# Substitutions in a nanobody designed against a sulfur carrier subunit

A tyrosine, held in a loop between two helical stretches, marked the site studied on the molybdopterin synthase sulfur carrier subunit from Rhabditina. Around it lay acidic side chains, nonpolar residues and nearby strands. All structures and binding outcomes described here were computed, not measured.

Target sequence: MATPVEIRVRFFGKARELMACEETRATIPNTMSYQELKNLIFHELYIDLESIESACILAVDHTYLSDHSTVSLRPYSEVAIIPPLSGG

Starting nanobody: QVQLQESGGGLVQAGGSLRLSCAKSGRGYTVLGMGWFRQAPGKEREFVAAIYVVFGTTNYADSVKGRFTILRDKGMNTAYLQMNSLEPEDTAVYYCAAIVQSYRDNEEETFWGQGTQVTVSS

Predicted structure:
Amino acid sequence: MATPVEIRVRFFGKARELMACEETRATIPNTMSYQELKNLIFHELYIDLESIESACILAVDHTYLSDHSTVSLRPYSEVAIIPPLSGG
Amino acid sequence: QVQLQESGGGLVQAGGSLRLSCAKSGRGYTVLGMGWFRQAPGKEREFVAAIYVVFGTTNYADSVKGRFTILRDKGMNTAYLQMNSLEPEDTAVYYCAAIVQSYRDNEEETFWGQGTQVTVSS
Repeated sequence: MATPVEIRVRFFGKARELMACEETRATIPNTMSYQELKNLIFHELYIDLESIESACILAVDHTYLSDHSTVSLRPYSEVAIIPPLSGG
Repeated sequence: QVQLQESGGGLVQAGGSLRLSCAKSGRGYTVLGMGWFRQAPGKEREFVAAIYVVFGTTNYADSVKGRFTILRDKGMNTAYLQMNSLEPEDTAVYYCAAIVQSYRDNEEETFWGQGTQVTVSS
């Protein structure tokens, strides 16, 4: 049974530009699939980022997530929204 | 700034149905929940229904349970109130409310729409 945890969400590159901030906090379920986390981030919490969803990868506590990952979060875990490097 | 725009109100016969919509505009906020309140002339504003984003929890006032359904579009930041089996006692101005959190801090705020009239005639 998932329970709520408060996490830090960090935005890089284009995500930072669209959000106009580098970091925010959110309370989300402490366990979910990678796809559930992507849906929550891009379609529920930070819908201003929806346009770049397909290009972004997520990292939790500096570890990149994969499509088959089960995401486990601890209080104040860092969730990073990382778009691809552009032109450079 | 968050702005909420209600639509879908009007005049309907008792037993009829209406669907209200509330669209959020404005950037820089996360929507934590959306809901509907109503105010009949000479009465206090009262809670009707709410939906919360992260866990999808819904709550309804007892007077509307089984007749009203709250729904939300994820990608559109829109809430809907489907009102069935309307009664004259449902006549009121219906207000959309959103509980939001600024991207830049953790402070919650509540924003309100300007309201849409629902009139149920017998």

Numbering runs sequentially along each chain rather than by an antibody scheme, and residues belong to the nanobody unless assigned to the target. Each candidate was made from the running best and compared with it, and its substitutions were kept only where stated.

In the starting model, R27 of CDR1 formed a salt bridge with target D48, while T30 hydrogen-bonded to the backbone of target L45. In CDR2, V53 met target E44, and V54 and F55 lay around target P29. Framework R72 also paired with target E44. CDR3 reached the target through Y103 and R104.

## N106G and E108P

Variant N106G/E108P was predicted to behave much like the starting design, which remained the running best. In CDR3, N106 had only grazed target R25, and G106 made no lasting contact. Position 108 stayed clear of the target as either residue, so there was apparently little to lose.

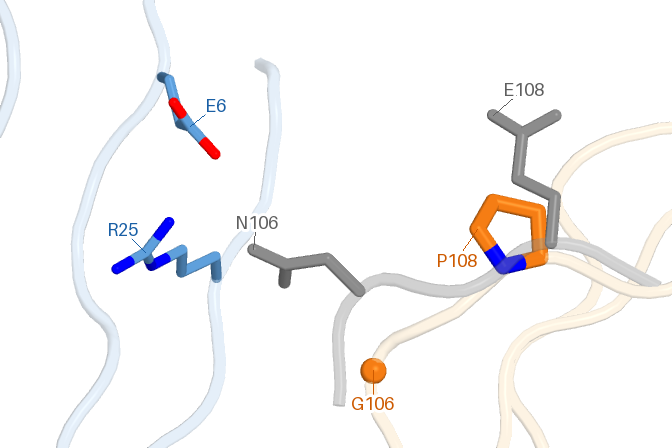
N106G and E108P near target E6 and R25, with old side chains gray, new ones orange and target residues blue. Each close-up shows one of several predicted models, with close polar atoms joined by dashes; only those that persist from model to model count as bonds in the text.

## Y103F and R104P

The predicted interface for Y103F/R104P was far worse than that of the running best, and no reliable pose emerged. Y103 had rested against target M19, Y46 and D48, hydrogen-bonding to the last and, through its backbone, to target T24. R104 had bonded to the backbone of target A20. Phenylalanine lacks the hydroxyl, and proline both removes a donor and constrains the loop, so either could have been responsible.

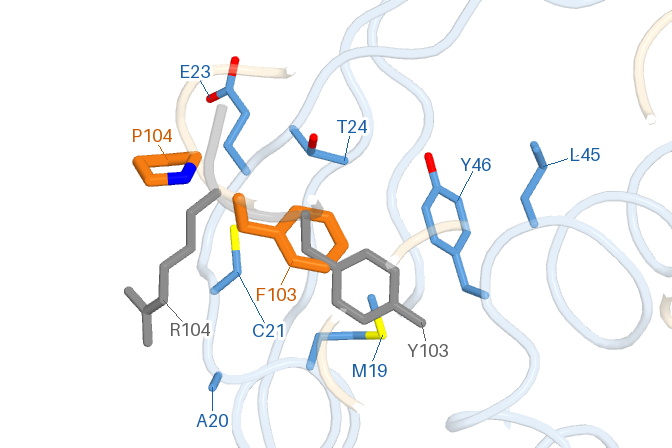
Y103F and R104P beside target M19, A20, T24 and Y46.

## R27L and F55Y

With R27L and F55Y, predicted binding weakened, and the nanobody could not be placed with confidence. Leucine could not reproduce the salt bridge from R27 to target D48. Tyrosine added a polar hydroxyl to a ring that had nestled against target P4 and P29, which may have suited those nonpolar prolines less well.

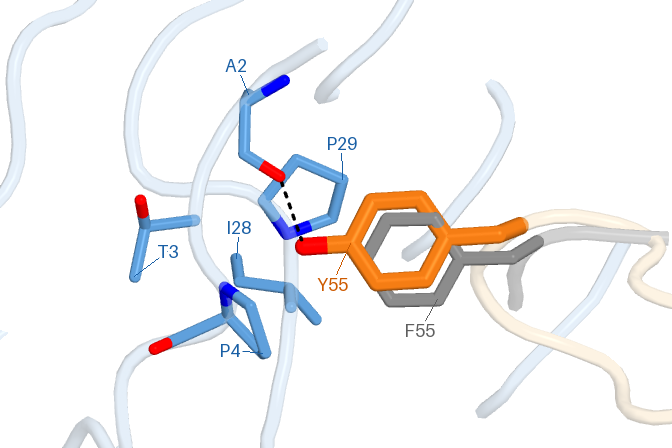
F55Y beside target P4, I28 and P29.

## I99K and D105T

According to the model, I99K and D105T likely enhanced binding, and this candidate became the running best. Neither CDR3 position touched the target steadily before or after, and Y103 lost its packing against target D48 while keeping the hydrogen bond. The contacts therefore did not explain the gain, although an effect on loop shape was possible.

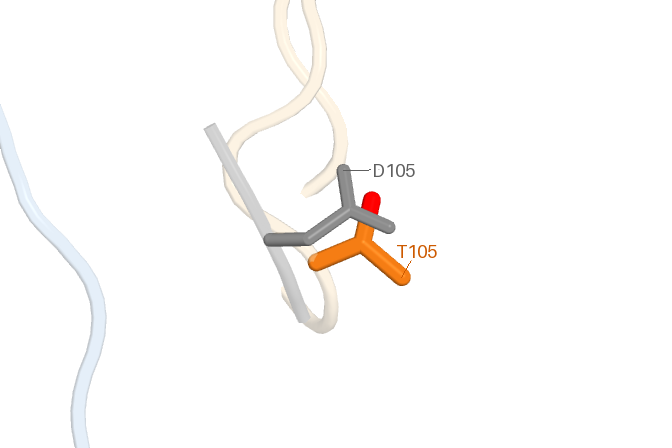
D105T, with no target residue close enough to be drawn.

## Y103D and E107K

Variant Y103D/E107K was predicted to be a severely compromised binder, with no dependable pose. Aspartate removed the ring that had lain against target M19 and Y46, while lysine reversed the charge at a CDR3 position with no steady contact. The two effects could not be separated.

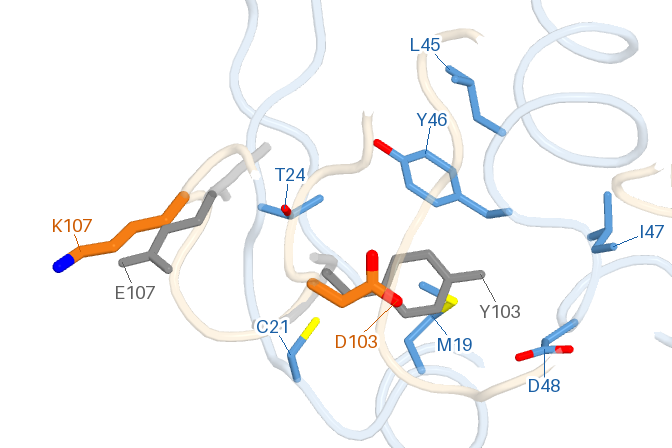
Y103D and E107K, with target M19, T24, Y46 and D48.

## Y52E and Y103D

For Y52E/Y103D, the computed interface was far better than that of the running best, and both substitutions were carried forward. Position 52 in CDR2 made no steady contact as either residue. D103 kept the contact with target M19 and the backbone hydrogen bond to target T24, but gave up target Y46 and D48.

Elsewhere, V54 gained packing against target L40 and L45, and Q101 gained a hydrogen bond to the backbone of target R25. T30 lost its bond to target L45, and F55 lost contacts with target A2 and T3. The nanobody may have settled with V54 more deeply buried. Since Y103D had fared badly alongside E107K, its value evidently depended on the accompanying substitution.

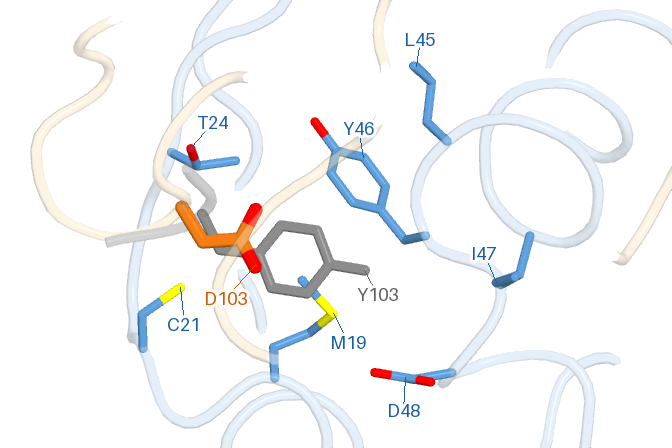
Y103D beside target M19, T24, Y46 and D48.

## F55V and Q101W

With F55V and Q101W, expected binding weakened sharply and the pose became uncertain. Valine offered less surface than phenylalanine to target P4 and P29. Tryptophan put a bulky ring in place of the slender amide that had bonded to the backbone of target R25, so both changes plausibly disturbed useful contacts.

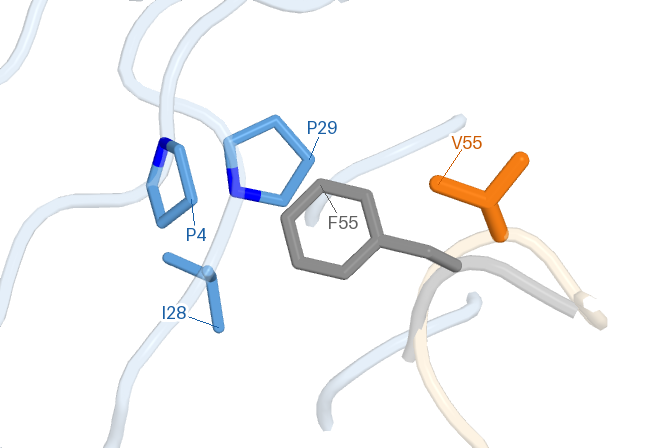
F55V laid onto the earlier design's pose, near target P4, I28 and P29.

## V54W and F55K

The model indicated that V54W and F55K likely diminished binding greatly, and it found no convincing placement. V54 had fitted among target I28, P29, L40 and L45, a nonpolar cluster where tryptophan was probably too large. Lysine at 55 brought a charge to a proline surface that offered it no partner.

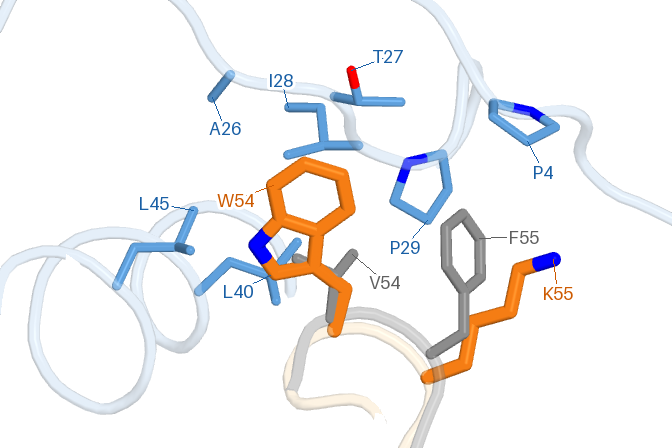
V54W and F55K laid onto the earlier design's pose, near target P4, I28, P29, L40 and L45.

## Q101G and N106F

Variant Q101G/N106F behaved as a far poorer binder in the prediction and lacked a trustworthy pose. By this stage N106 lay against target R25 and hydrogen-bonded to its backbone and to target T24. Neither new residue could replace the side-chain bonds that Q101 and N106 had made to this strand. The earlier tolerance of N106G probably reflected a design in which these bonds had not yet formed.

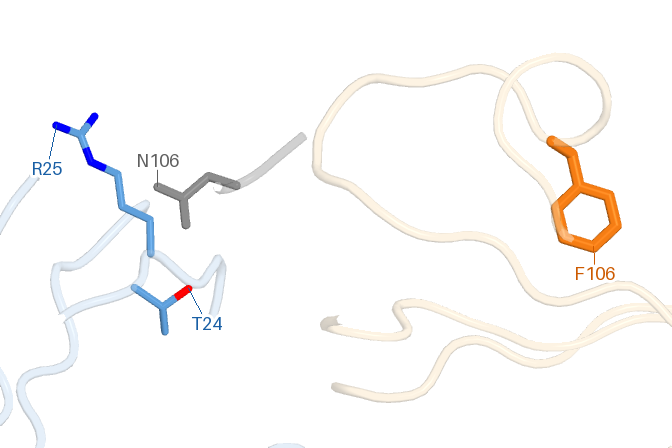
N106F laid onto the earlier design's pose, near target T24 and R25.

## K99L and D103Y

The modelled interface for K99L/D103Y was worse than that of the running best. Position 99 again made no steady contact. The restored tyrosine recovered target Y46 and D48, and T30 regained its bond to target L45. However, T30 left target Y46, V54 left target L45, and Q101 lost its bond to target R25. This partial return to the older arrangement suggested that the tyrosine's contacts came at the expense of better ones, though K99L may also have contributed.

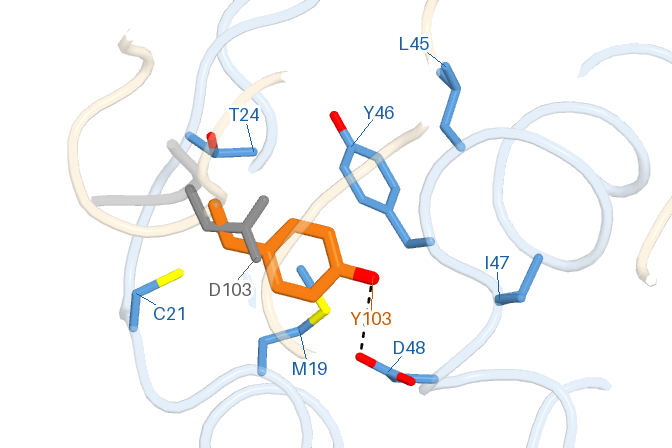
D103Y beside target M19, T24, Y46 and D48.

## T105D and N106D

With T105D and N106D, predicted binding fell steeply, and no pose was well supported. T105 had made no steady contact, but N106 had bonded to target T24 and R25. Aspartate has the shape of asparagine without its ability to donate a hydrogen bond, which may have mattered here. The pair also crowded more negative charge into an already acidic CDR3.

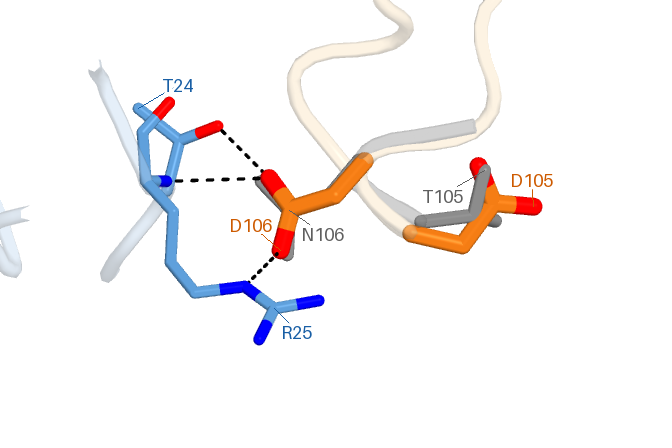
N106D and T105D near target T24 and R25.

## V31Y and F55W

From the model's output, V31Y and F55W likely reduced binding by a wide margin, leaving the pose unresolved. V31 in CDR1 had only brushed target L45, whereas F55 had covered target P4 and P29. Both replacements were larger, and either may have held the neighbouring loops away from the surface.

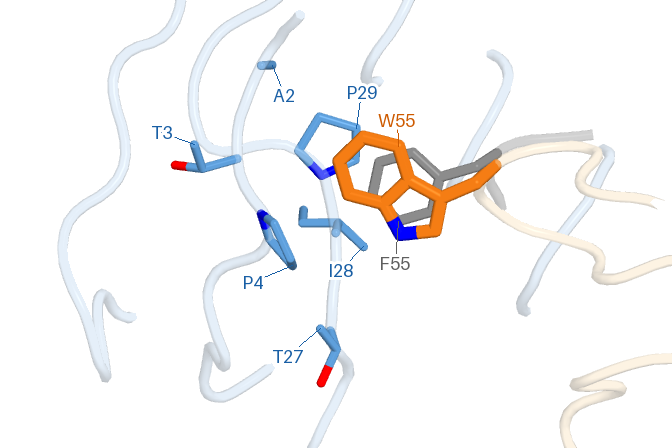
F55W beside target P4, T27, I28 and P29.

## V53I and D103G

Variant V53I/D103G was computed to be a much weaker binder. I53 met target E44 just as valine had. G103 only skimmed target C21, E23 and T24, losing the contact with target M19 and the backbone hydrogen bond. R104 also released target A20, although N106 gained packing against target T24. The losses clustered around position 103, suggesting that glycine loosened this part of CDR3.

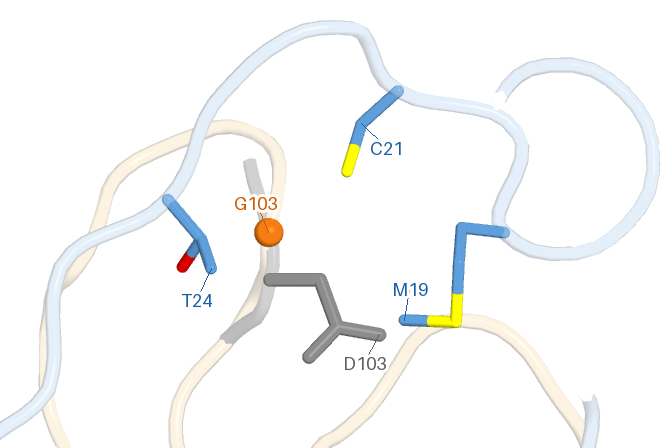
D103G beside target M19, C21 and T24.

## F55I and R104Y

For F55I/R104Y, the predicted interface was far poorer than that of the running best, with no secure placement. Isoleucine kept position 55 nonpolar but lacked a flat face for target P4 and P29. Tyrosine probably could not mimic the long, flexible arginine that had reached the backbone of target A20.

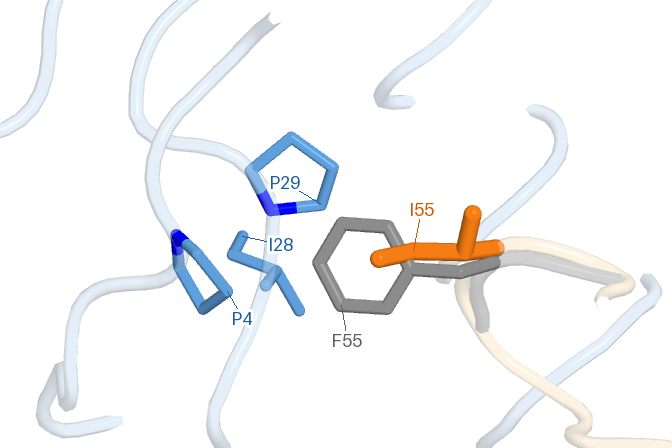
F55I beside target P4, I28 and P29.

## R27N and F55T

With R27N and F55T, modelled binding weakened greatly and the pose shifted. R27 had held both the salt bridge to target D48 and a hydrogen bond to the backbone of target L18, whereas the shorter, neutral N27 only grazed the aspartate. T55 made no lasting contact. Losing anchors in two loops at once plausibly let the nanobody slide.

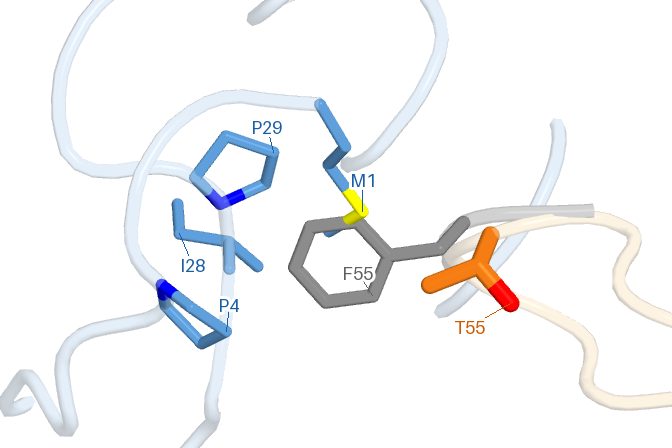
F55T with target M1, P4, I28 and P29.

## T30I and Q101F

The model suggested that T30I and Q101F likely diminished binding substantially, and it gave no firm pose. T30 had sat against target L45 and Y46, where isoleucine may have been too bulky. Phenylalanine could not supply the hydrogen bond from Q101 to the backbone of target R25.

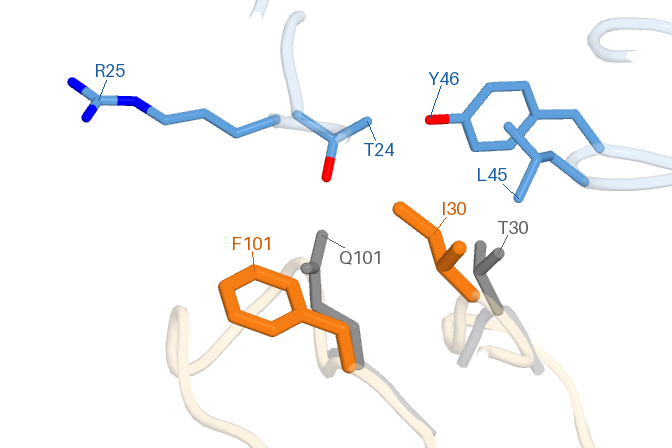
T30I and Q101F laid onto the earlier design's pose, near target T24, R25, L45 and Y46.

## R104F and N106D

Variant R104F/N106D was predicted to be a badly compromised binder and could not be positioned reliably. Both substitutions removed side-chain donors, one serving target A20 and the other target T24 and R25. The result was consistent with CDR3 relying on hydrogen bonds to the target's backbone.

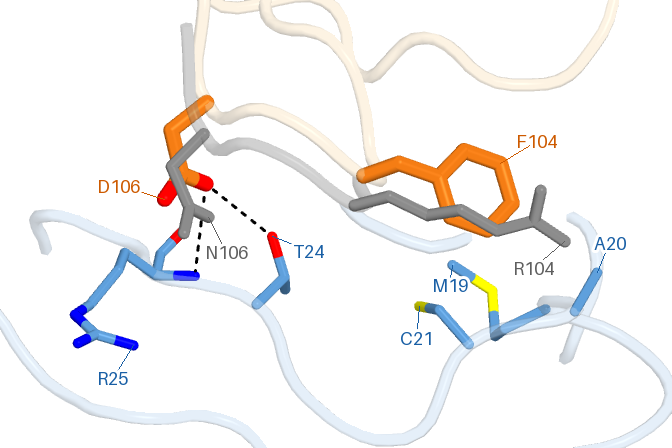
N106D and R104F near target A20, T24 and R25.

## V31N and Q101K

The computed interface for V31N/Q101K was far worse than that of the running best. N31 touched target E44 and L45 only lightly, K101 preserved the bond to target R25, and framework G75 gained a backbone hydrogen bond to target E44. Yet R104 and N106 lost their bonds to the backbones of target A20 and R25, respectively. Keeping one bond apparently did not compensate for disturbing its neighbours.

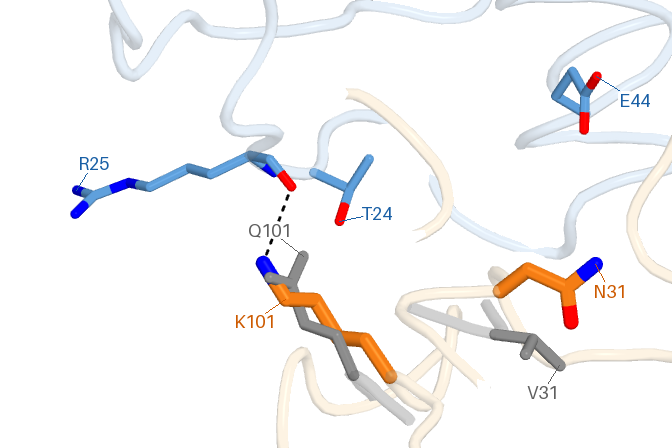
Q101K and V31N, with target T24, R25 and E44.

## The best design and what the target favoured

The best design carried Y52E, I99K, Y103D and D105T. It had a confidently modelled interface and was predicted to bind far better than the start.

Final nanobody: QVQLQESGGGLVQAGGSLRLSCAKSGRGYTVLGMGWFRQAPGKEREFVAAIEVVFGTTNYADSVKGRFTILRDKGMNTAYLQMNSLEPEDTAVYYCAAKVQSDRTNEEETFWGQGTQVTVSS

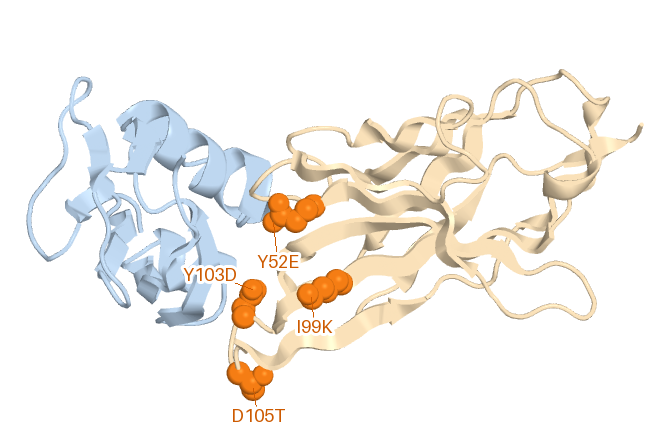
The whole final complex, with the target pale blue, the nanobody pale orange and side chains that differ from the start as orange spheres.

Because substitutions came in pairs, preferences at single positions remained inferences. The predictions favoured a compact nonpolar residue at 54, among target I28, P29, L40 and L45, and phenylalanine at 55, against target P4 and P29. They favoured arginine at 27 for target D48 and a small threonine at 30 beside target L45 and Y46. Framework R72 paired with target E44, although it was never varied.

In CDR3, the predictions favoured hydrogen-bonding side chains: Q101 and N106 along target T24 and R25, and R104 at target A20. Aspartate at 103 suited the design when accompanied by E52 and K99. The changes to avoid were added bulk at 30, 31 and 54, replacement of F55 or R27, glycine at 103, and loss of the CDR3 donors once their bonds had formed.